Client: The target is small ribosomal subunit protein bS6 from Trichormus variabilis: MSTVYETLYILRPDLTDEQVELAIAKYQNLLQEQGATDIEVQNRGKRRLAYEIKKQRDGFYVQFNYNAPGKAIAILERAMRLSEEVIRYLTVKQEVTKEKEDKVAVTA

My starting nanobody is: EVQLVESGGGVVQPGGSLRLSCAASGFTIDNSSMYWYRQAAGIERELIASISRKDRIKYVDSVKGRFTISRDNSENTMYLQMNSLRAEDTGLYYCAAFRRLSKYGPVVRIRLYWGQGTLVTVSS

In silico complex, binder last:
């Protein structure tokens, strides 16, 4: 049984591009080991806008979209919580849209 | 279909040499960041060598001077020459490639591909 998730995480701003790719590889491999599929990765780059507003963190923003069993989320988030490179993370369960199926049924 | 296939692993004595290959299909490696990782039993997969999209090469300290990463774009293959092998080099060796799918401003959509691994055993 698997569900669609989105995990956004922020890496320390002092990492090199290679270190960011290393982190991506680590967490993608961890998700795959836990049964995740259809993993899409967005490297959103280093964001600096937030420090001008004084409330947001600066860092490298990476987004994963994937299907996984629910247990995979706990394992991923524990690894991120214990890491030295991840400063923040958030996982959101995604809703499934039915719009394409309804449109096909109507036009048939 | 994209595949990475490692080969060249085997059993070797301490001080020996092996050459690993990572053959890519379904994409060209000439504009990818490529990596060698290894995994010993009970340990997290670790990066050991990298070659960037601009051919910048880096090694971790434990293999520096003994291992050489390279790639041959005409054969679409990355290599790892391993010399002066030690018992602690024993493990499953994986190649990985970061393929860019699209770029939208500063946002890059990526696909990370892994090979199946090739086993290296260093024993006397």
């Amino acid at each position: 049984m698997s569900t669609v998730y989105e995990t956004l995480y922020i890496l320390r701003p002092d990492l090199t591009d290679e270190q960011v790719e290393l982190a991506i590889a680590k967490y993608q491999n961890l998700l795959q080991e836990q049964g995740a599929t259809d993993i899409e990765v967005q490297n959103r780059g280093k964001r600096r806008l937030a420090y001008e507003i004084k409330k947001q963190r600066d860092g490298f923003y990476v987004q994963f979209n994937y299907n996984a069993p629910g247990k995979a989320i706990a394992i991923l988030e524990r690894a991120m919580r214990l890491s030295e490179e991840v400063i923040r993370y958030l996982t959101v369960k995604q809703e499934v849209t039915k719009e394409k199926e309804d449109k096909v049924a109507v036009t048939a | 279909e994209v595949q990475l296939v490692e080969s060249g692993g085997g059993v070797v004595q301490p001080g020996g040499s092996l050459r690993l290959s990572c053959a890519a299909s379904g994409f060209t490696i000439d504009n990818s960041s490529m990596y060698w990782y290894r995994q010993a039993a009970g340990i997290e997969r670790e990066l050991i060598a990298s070659i960037s999209r601009k051919d910048r090469i880096k090694y971790v300290d434990s293999v520096k001077g003994r291992f050489t990463i390279s790639r041959d774009n005409s054969e679409n293959t990355m290599y790892l020459q391993m010399n002066s092998l030690r018992a602690e080099d024993t493990g499953l060796y994986y190649c990985a490639a970061f393929r860019r799918l699209s770029k939208y401003g500063p946002v890059v959509r990526i696909r990370l591909y892994w090979g199946q691994g090739t086993l290296v055993t260093v024993s006397s």

How does it sit?

Consultant: Numbering sequentially along each chain, its CDR3 residues Val108 and Ile110 pair backbones with a target strand at Asn43 and Val41. The binder's Phe98, Leu112 and Trp114 cover a target helix around Ala25, while CDR2 reaches target Glu18. All structures and binding changes here are computed, with no measurement to confirm them.

Client: What about swapping the binder's proline 106 and valine 107 to isoleucine?

Consultant: In CDR3, Pro106 grazes the target strand, and Val107 rests against its Gln42 and Arg44. Predicted binding is essentially unchanged, so the start remains the parent. Ile107 keeps only the Arg44 contact, and extra bulk seems to add nothing.

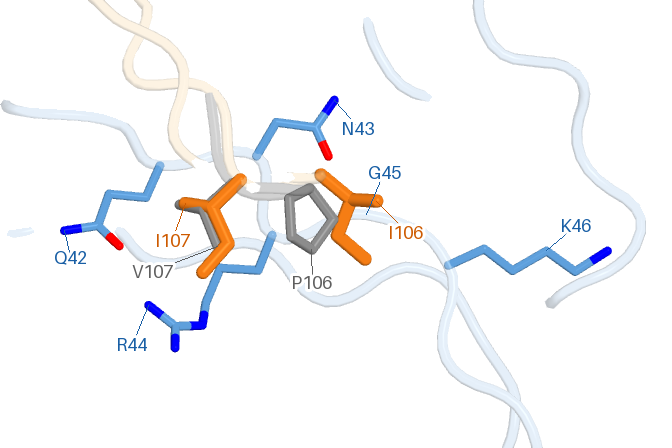
Proline 106 and valine 107 to isoleucine, with old side chains gray, new ones orange and target Gln42 through Lys46 blue. Dashes in these pictures mark polar contacts in a single prediction; the discussion ignores those that don't recur across predictions.

Client: And arginine 109 to threonine with arginine 111 to isoleucine?

Consultant: Arg109 touches target Gln42, and Arg111 hydrogen-bonds to the target backbone at Ile39. Predicted binding is sharply reduced. No reliable pose emerges, though these long, charged side chains may help position CDR3.

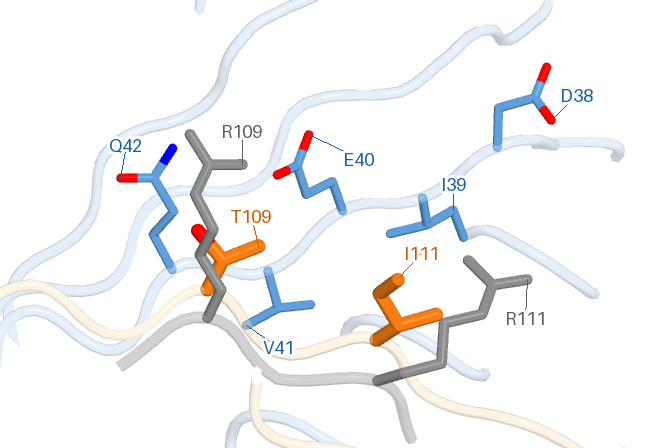
Arginine 109 to threonine and arginine 111 to isoleucine, beside target Asp38 through Gln42.

Client: Proline 106 to histidine with isoleucine 110 to tyrosine?

Consultant: Pro106 skims the strand, while Ile110 pairs with target Val41. This round is computed to be unfavorable. His106 stays peripheral, and Tyr110 keeps the pairing and reaches target Asn43, but binder Phe98 loses target Ala25. The tyrosine ring may disturb neighboring packing.

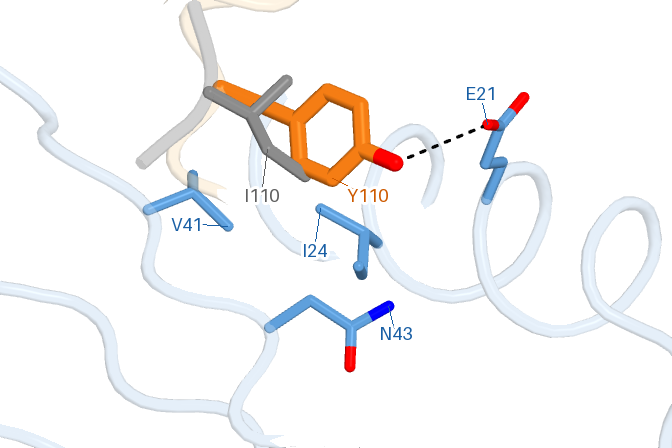
Isoleucine 110 to tyrosine, near target Val41 and Asn43.

Client: Valine 107 to proline with valine 108 to threonine?

Consultant: Val107 lies against target Gln42 and Arg44, and Val108 pairs with target Asn43. Predicted binding is reduced, and the pose becomes uncertain. Proline's constrained backbone plausibly disrupts strand pairing, although it is not tested alone.

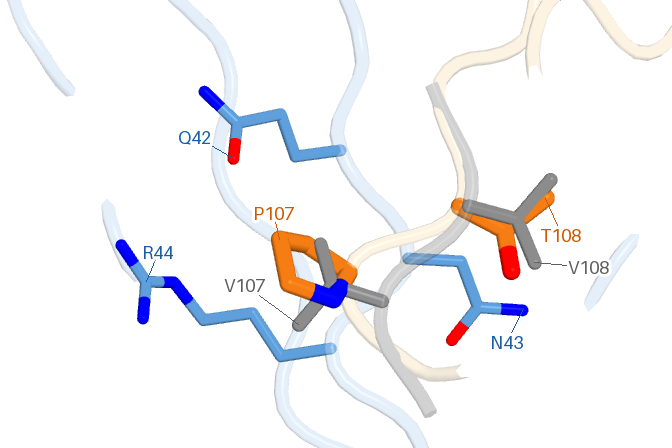
Valine 107 to proline and valine 108 to threonine, beside target Gln42 through Arg44.

Client: Lysine 58 to glutamate with proline 106 to threonine?

Consultant: Lys58 in CDR2 forms a salt bridge with target Glu18, while Pro106 hardly engages. The pair is computed to be favorable and becomes the parent. Glu58 has no steady partner, Thr106 only brushes the strand, and binder Ser52 now meets Glu18. These contacts do not readily explain the gain.

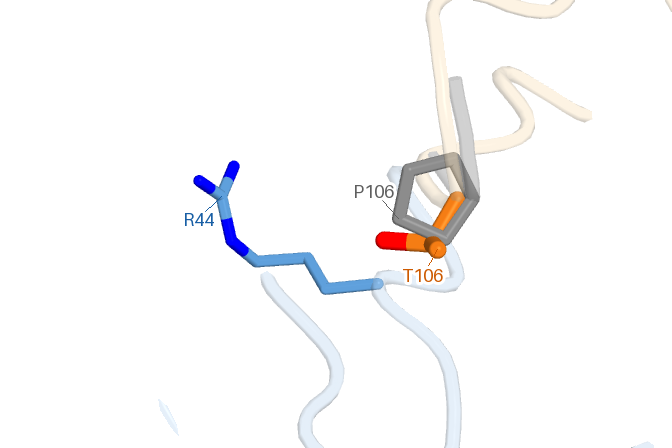
Proline 106 to threonine, beside target Arg44.

Client: Arginine 56 to asparagine with isoleucine 110 to tyrosine?

Consultant: In this parent, Arg56 grazes target Glu18, and Ile110 nestles against target Ile24 and Val41. Predicted binding is reduced. Asn56 hydrogen-bonds to Glu18 and Tyr110 to target Glu21, but the Ile24 contact goes, and binder Leu112 leaves target Ala25. New hydrogen bonds apparently cannot offset a poorer fit.

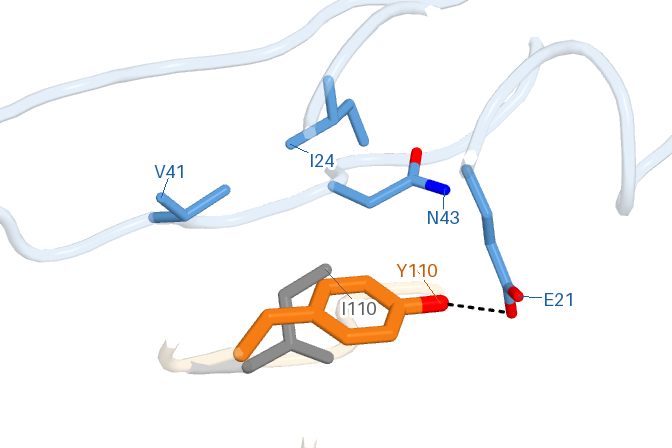
Isoleucine 110 to tyrosine, among target Glu21, Ile24, Val41 and Asn43.

Client: Those same swaps plus valine 107 to threonine?

Consultant: Val107 still touches target Gln42 and Arg44. The trio is computed to be unfavorable. Thr107 preserves both contacts and Asn56 bonds to target Glu18, but binder Phe98 loses target Ala25, again suggesting crowding by Tyr110.

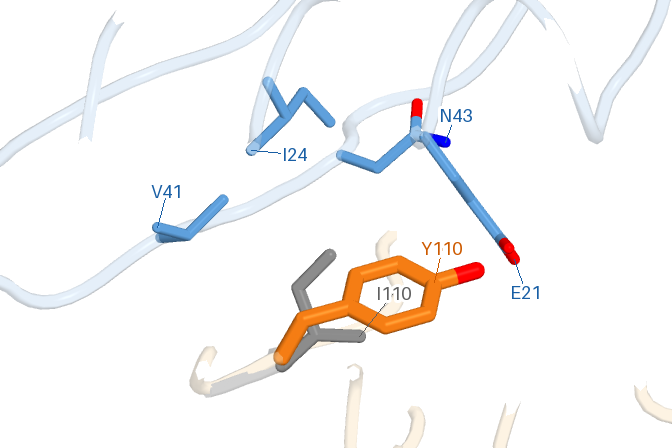
Isoleucine 110 to tyrosine, near target Ile24 and Val41.

Client: Arginine 53 to tyrosine with isoleucine 110 to leucine?

Consultant: Arg53 in CDR2 has a salt bridge to target Glu21, and Ile110 contacts target Ile24 and Val41. Predicted binding is improved, and both swaps carry forward. Tyr53 lies against Glu21, and Leu110 holds Val41. Binder Lys54 and Arg100 gain salt bridges to target Asp17 and Glu21 respectively, so better charge pairing may contribute.

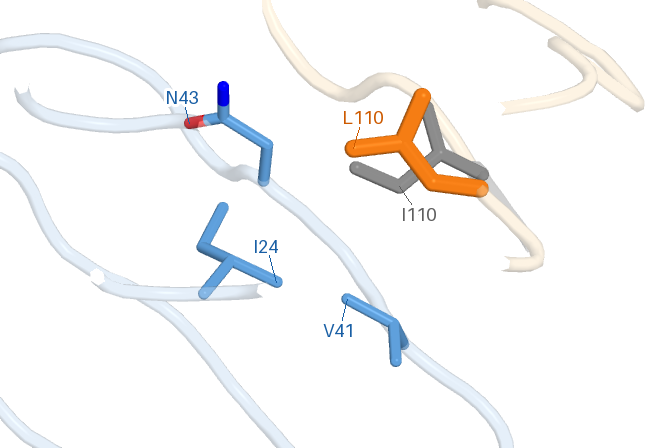
Isoleucine 110 to leucine, near target Ile24, Val41 and Asn43.

Client: Arginine 56 to lysine with valine 107 to serine?

Consultant: Arg56 now leans on target Glu18, and Val107 on target Gln42 and Arg44. This combination is computed to be unfavorable. Lys56 keeps its contact, but Ser107 scarcely reaches the strand, probably being too small to cover those long side chains.

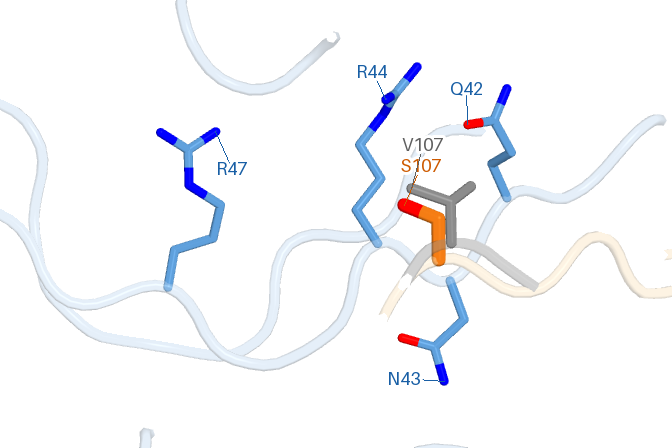
Valine 107 to serine, beside target Gln42 and Arg44.

Client: Serine 33 to proline, tyrosine 35 to asparagine and phenylalanine 98 to histidine?

Consultant: In CDR1, Ser33 hydrogen-bonds to target Glu21 and Tyr35 touches target Leu22. Phe98 covers target Glu21, Ile24 and Ala25. Predicted binding is greatly reduced, with no dependable pose. Losing a hydroxyl and much nonpolar surface likely undermines the fit against the helix.

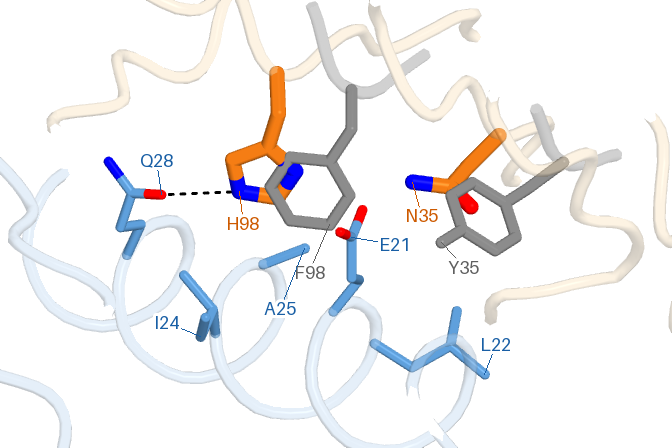
Phenylalanine 98 to histidine and tyrosine 35 to asparagine, near target Glu21, Leu22, Ile24 and Ala25.

Client: Tyrosine 35 to methionine with leucine 112 to serine?

Consultant: Tyr35 meets target Leu22, and Leu112 covers target Ala25 and Gln28. The round is computed to be strongly unfavorable. Met35 only grazes Ala25, Ser112 hydrogen-bonds to Gln28, and the salt bridges from binder Lys54 and Arg100 disappear. This helix face seems to need bulky cover.

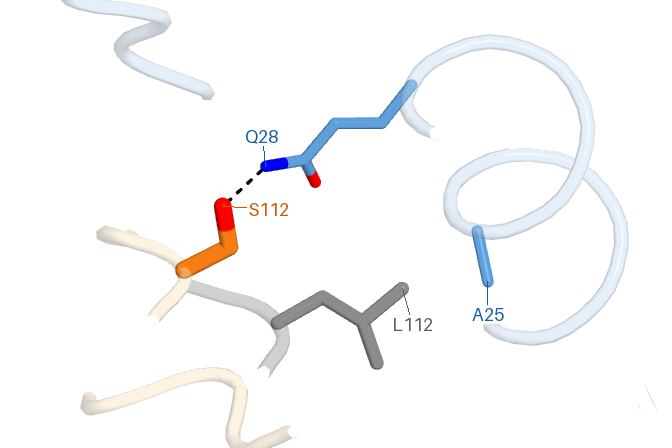
Leucine 112 to serine, beside target Ala25 and Gln28.

Client: Arginine 56 to asparagine, valine 108 to threonine and leucine 112 to phenylalanine?

Consultant: Arg56 touches target Glu18, Val108 pairs with target Asn43, and Leu112 sits over target Ala25 and Gln28. Predicted binding is improved, making this the parent. Asn56 adds a hydrogen bond to Glu18, Thr108 keeps the pairing, and Phe112 extends to target Asn29. Both the broader ring and the new bond may help.

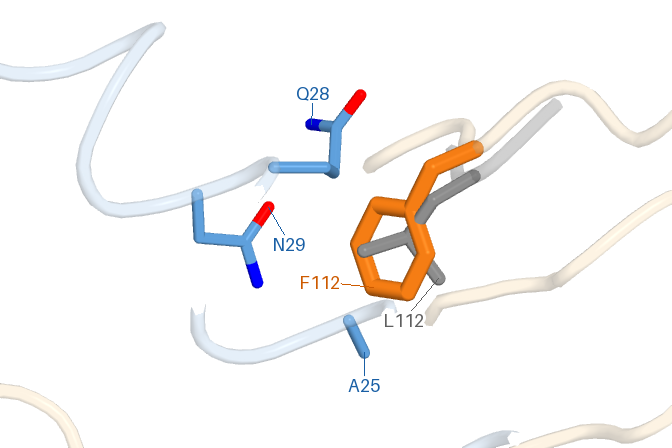
Leucine 112 to phenylalanine, beside target Ala25, Gln28 and Asn29.

Client: Tyrosine 35 to leucine, serine 52 to aspartate and tyrosine 53 to tryptophan?

Consultant: Tyr35 contacts target Leu22, Ser52 hydrogen-bonds to target Glu18, and Tyr53 rests on target Glu21. Together the swaps are computed to be highly unfavorable. Without a trustworthy pose the cause is unclear, but Asp52 could repel Glu18.

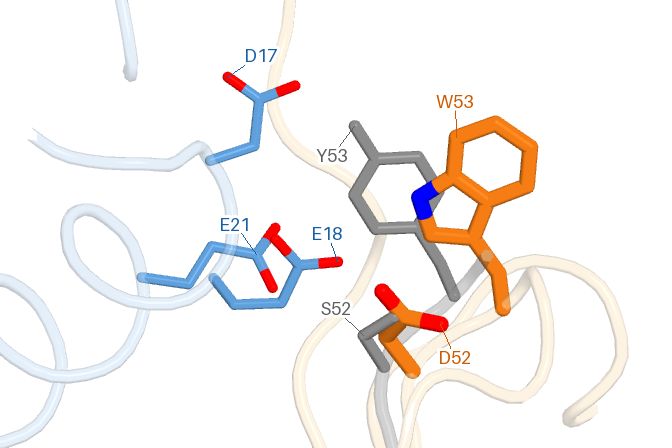
Tyrosine 53 to tryptophan and serine 52 to aspartate, overlaid on the parent's pose near target Asp17, Glu18 and Glu21.

Client: Threonine 106 to proline with leucine 110 to tyrosine?

Consultant: Thr106 now hydrogen-bonds to the target backbone at Arg44, and Leu110 sits against target Val41. Predicted binding is much reduced. Pro106 loses that bond, and Tyr110 reaches target Asn43, while binder Phe98 and Phe112 lose target Ala25 and Asn29 respectively. Tyrosine may again be unsettling its neighbors.

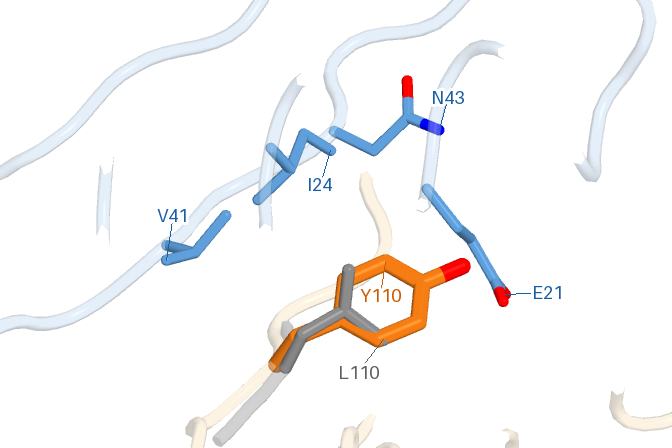
Leucine 110 to tyrosine, near target Val41 and Asn43.

Client: Serine 33 to lysine, phenylalanine 98 to histidine and valine 107 to glutamate?

Consultant: Ser33 bonds to target Glu21, Phe98 spans the target's helix and Val41, and Val107 covers target Gln42 and Arg44. The set is computed to be very unfavorable, leaving no credible pose. Although the new charges look complementary, these sites may need compact or nonpolar side chains.

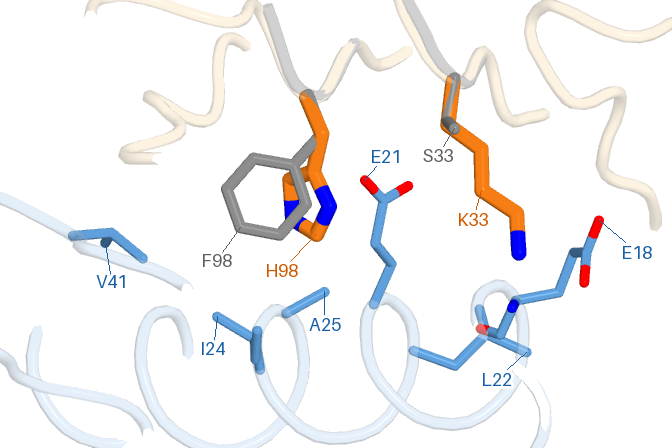
Phenylalanine 98 to histidine and serine 33 to lysine, overlaid on the parent's pose near target Glu21, Ile24 and Ala25.

Client: Threonine 106 to aspartate with valine 107 to threonine?

Consultant: Thr106 bonds to target Arg44, which Val107 touches along with target Gln42. Predicted binding is about the same, so the parent stays. Asp106 drops the hydrogen bond, suggesting it is dispensable, while Thr107, shaped like valine, keeps both contacts.

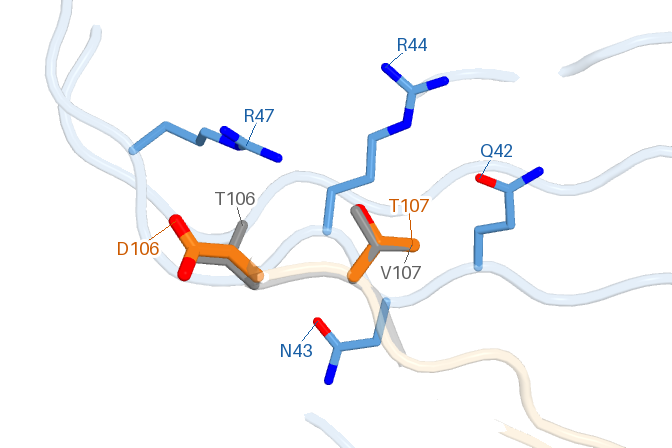
Threonine 106 to aspartate and valine 107 to threonine, beside target Gln42 and Arg44.

Client: Which design is best overall?

Consultant: The one carrying Tyr53, Asn56, Glu58, Thr106, Thr108, Leu110 and Phe112. Its predicted binding is greatly improved over the start, with a confidently modelled interface: EVQLVESGGGVVQPGGSLRLSCAASGFTIDNSSMYWYRQAAGIERELIASISYKDNIEYVDSVKGRFTISRDNSENTMYLQMNSLRAEDTGLYYCAAFRRLSKYGTVTRLRFYWGQGTLVTVSS

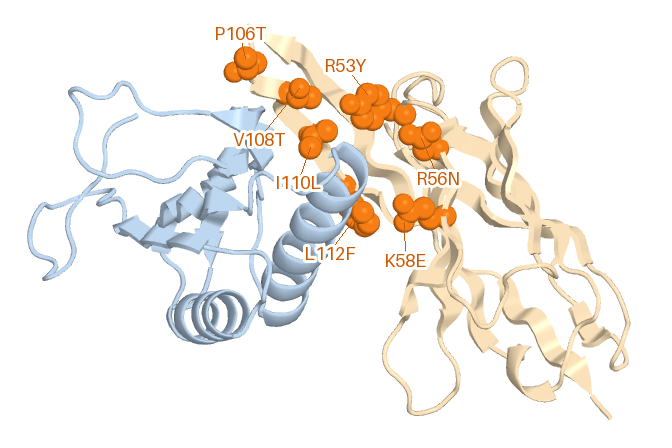
The final complex, with the target pale blue, the binder pale orange and side chains differing from the start as orange spheres.

Client: What does this target want from a binder?

Consultant: The predictions favor backbone pairing with the target strand through binder positions 108 and 110, with a branched side chain at 107 and an aliphatic one such as leucine at 110. Over the target helix, they favor aromatic cover from binder Tyr35, Phe98 and Phe112. The target's acidic Asp17, Glu18 and Glu21 suit small hydrogen-bonding residues at binder positions 33, 52 and 56, alongside Tyr53 and the positive Lys54 and Arg100.

Because the swaps come in groups, individual blame is an inference. Still, the predictions argue against giving the binder tyrosine at 110, proline or serine at 107, histidine at 98, serine at 112 or aspartate at 52, and against replacing Tyr35 or removing Arg109 and Arg111 together.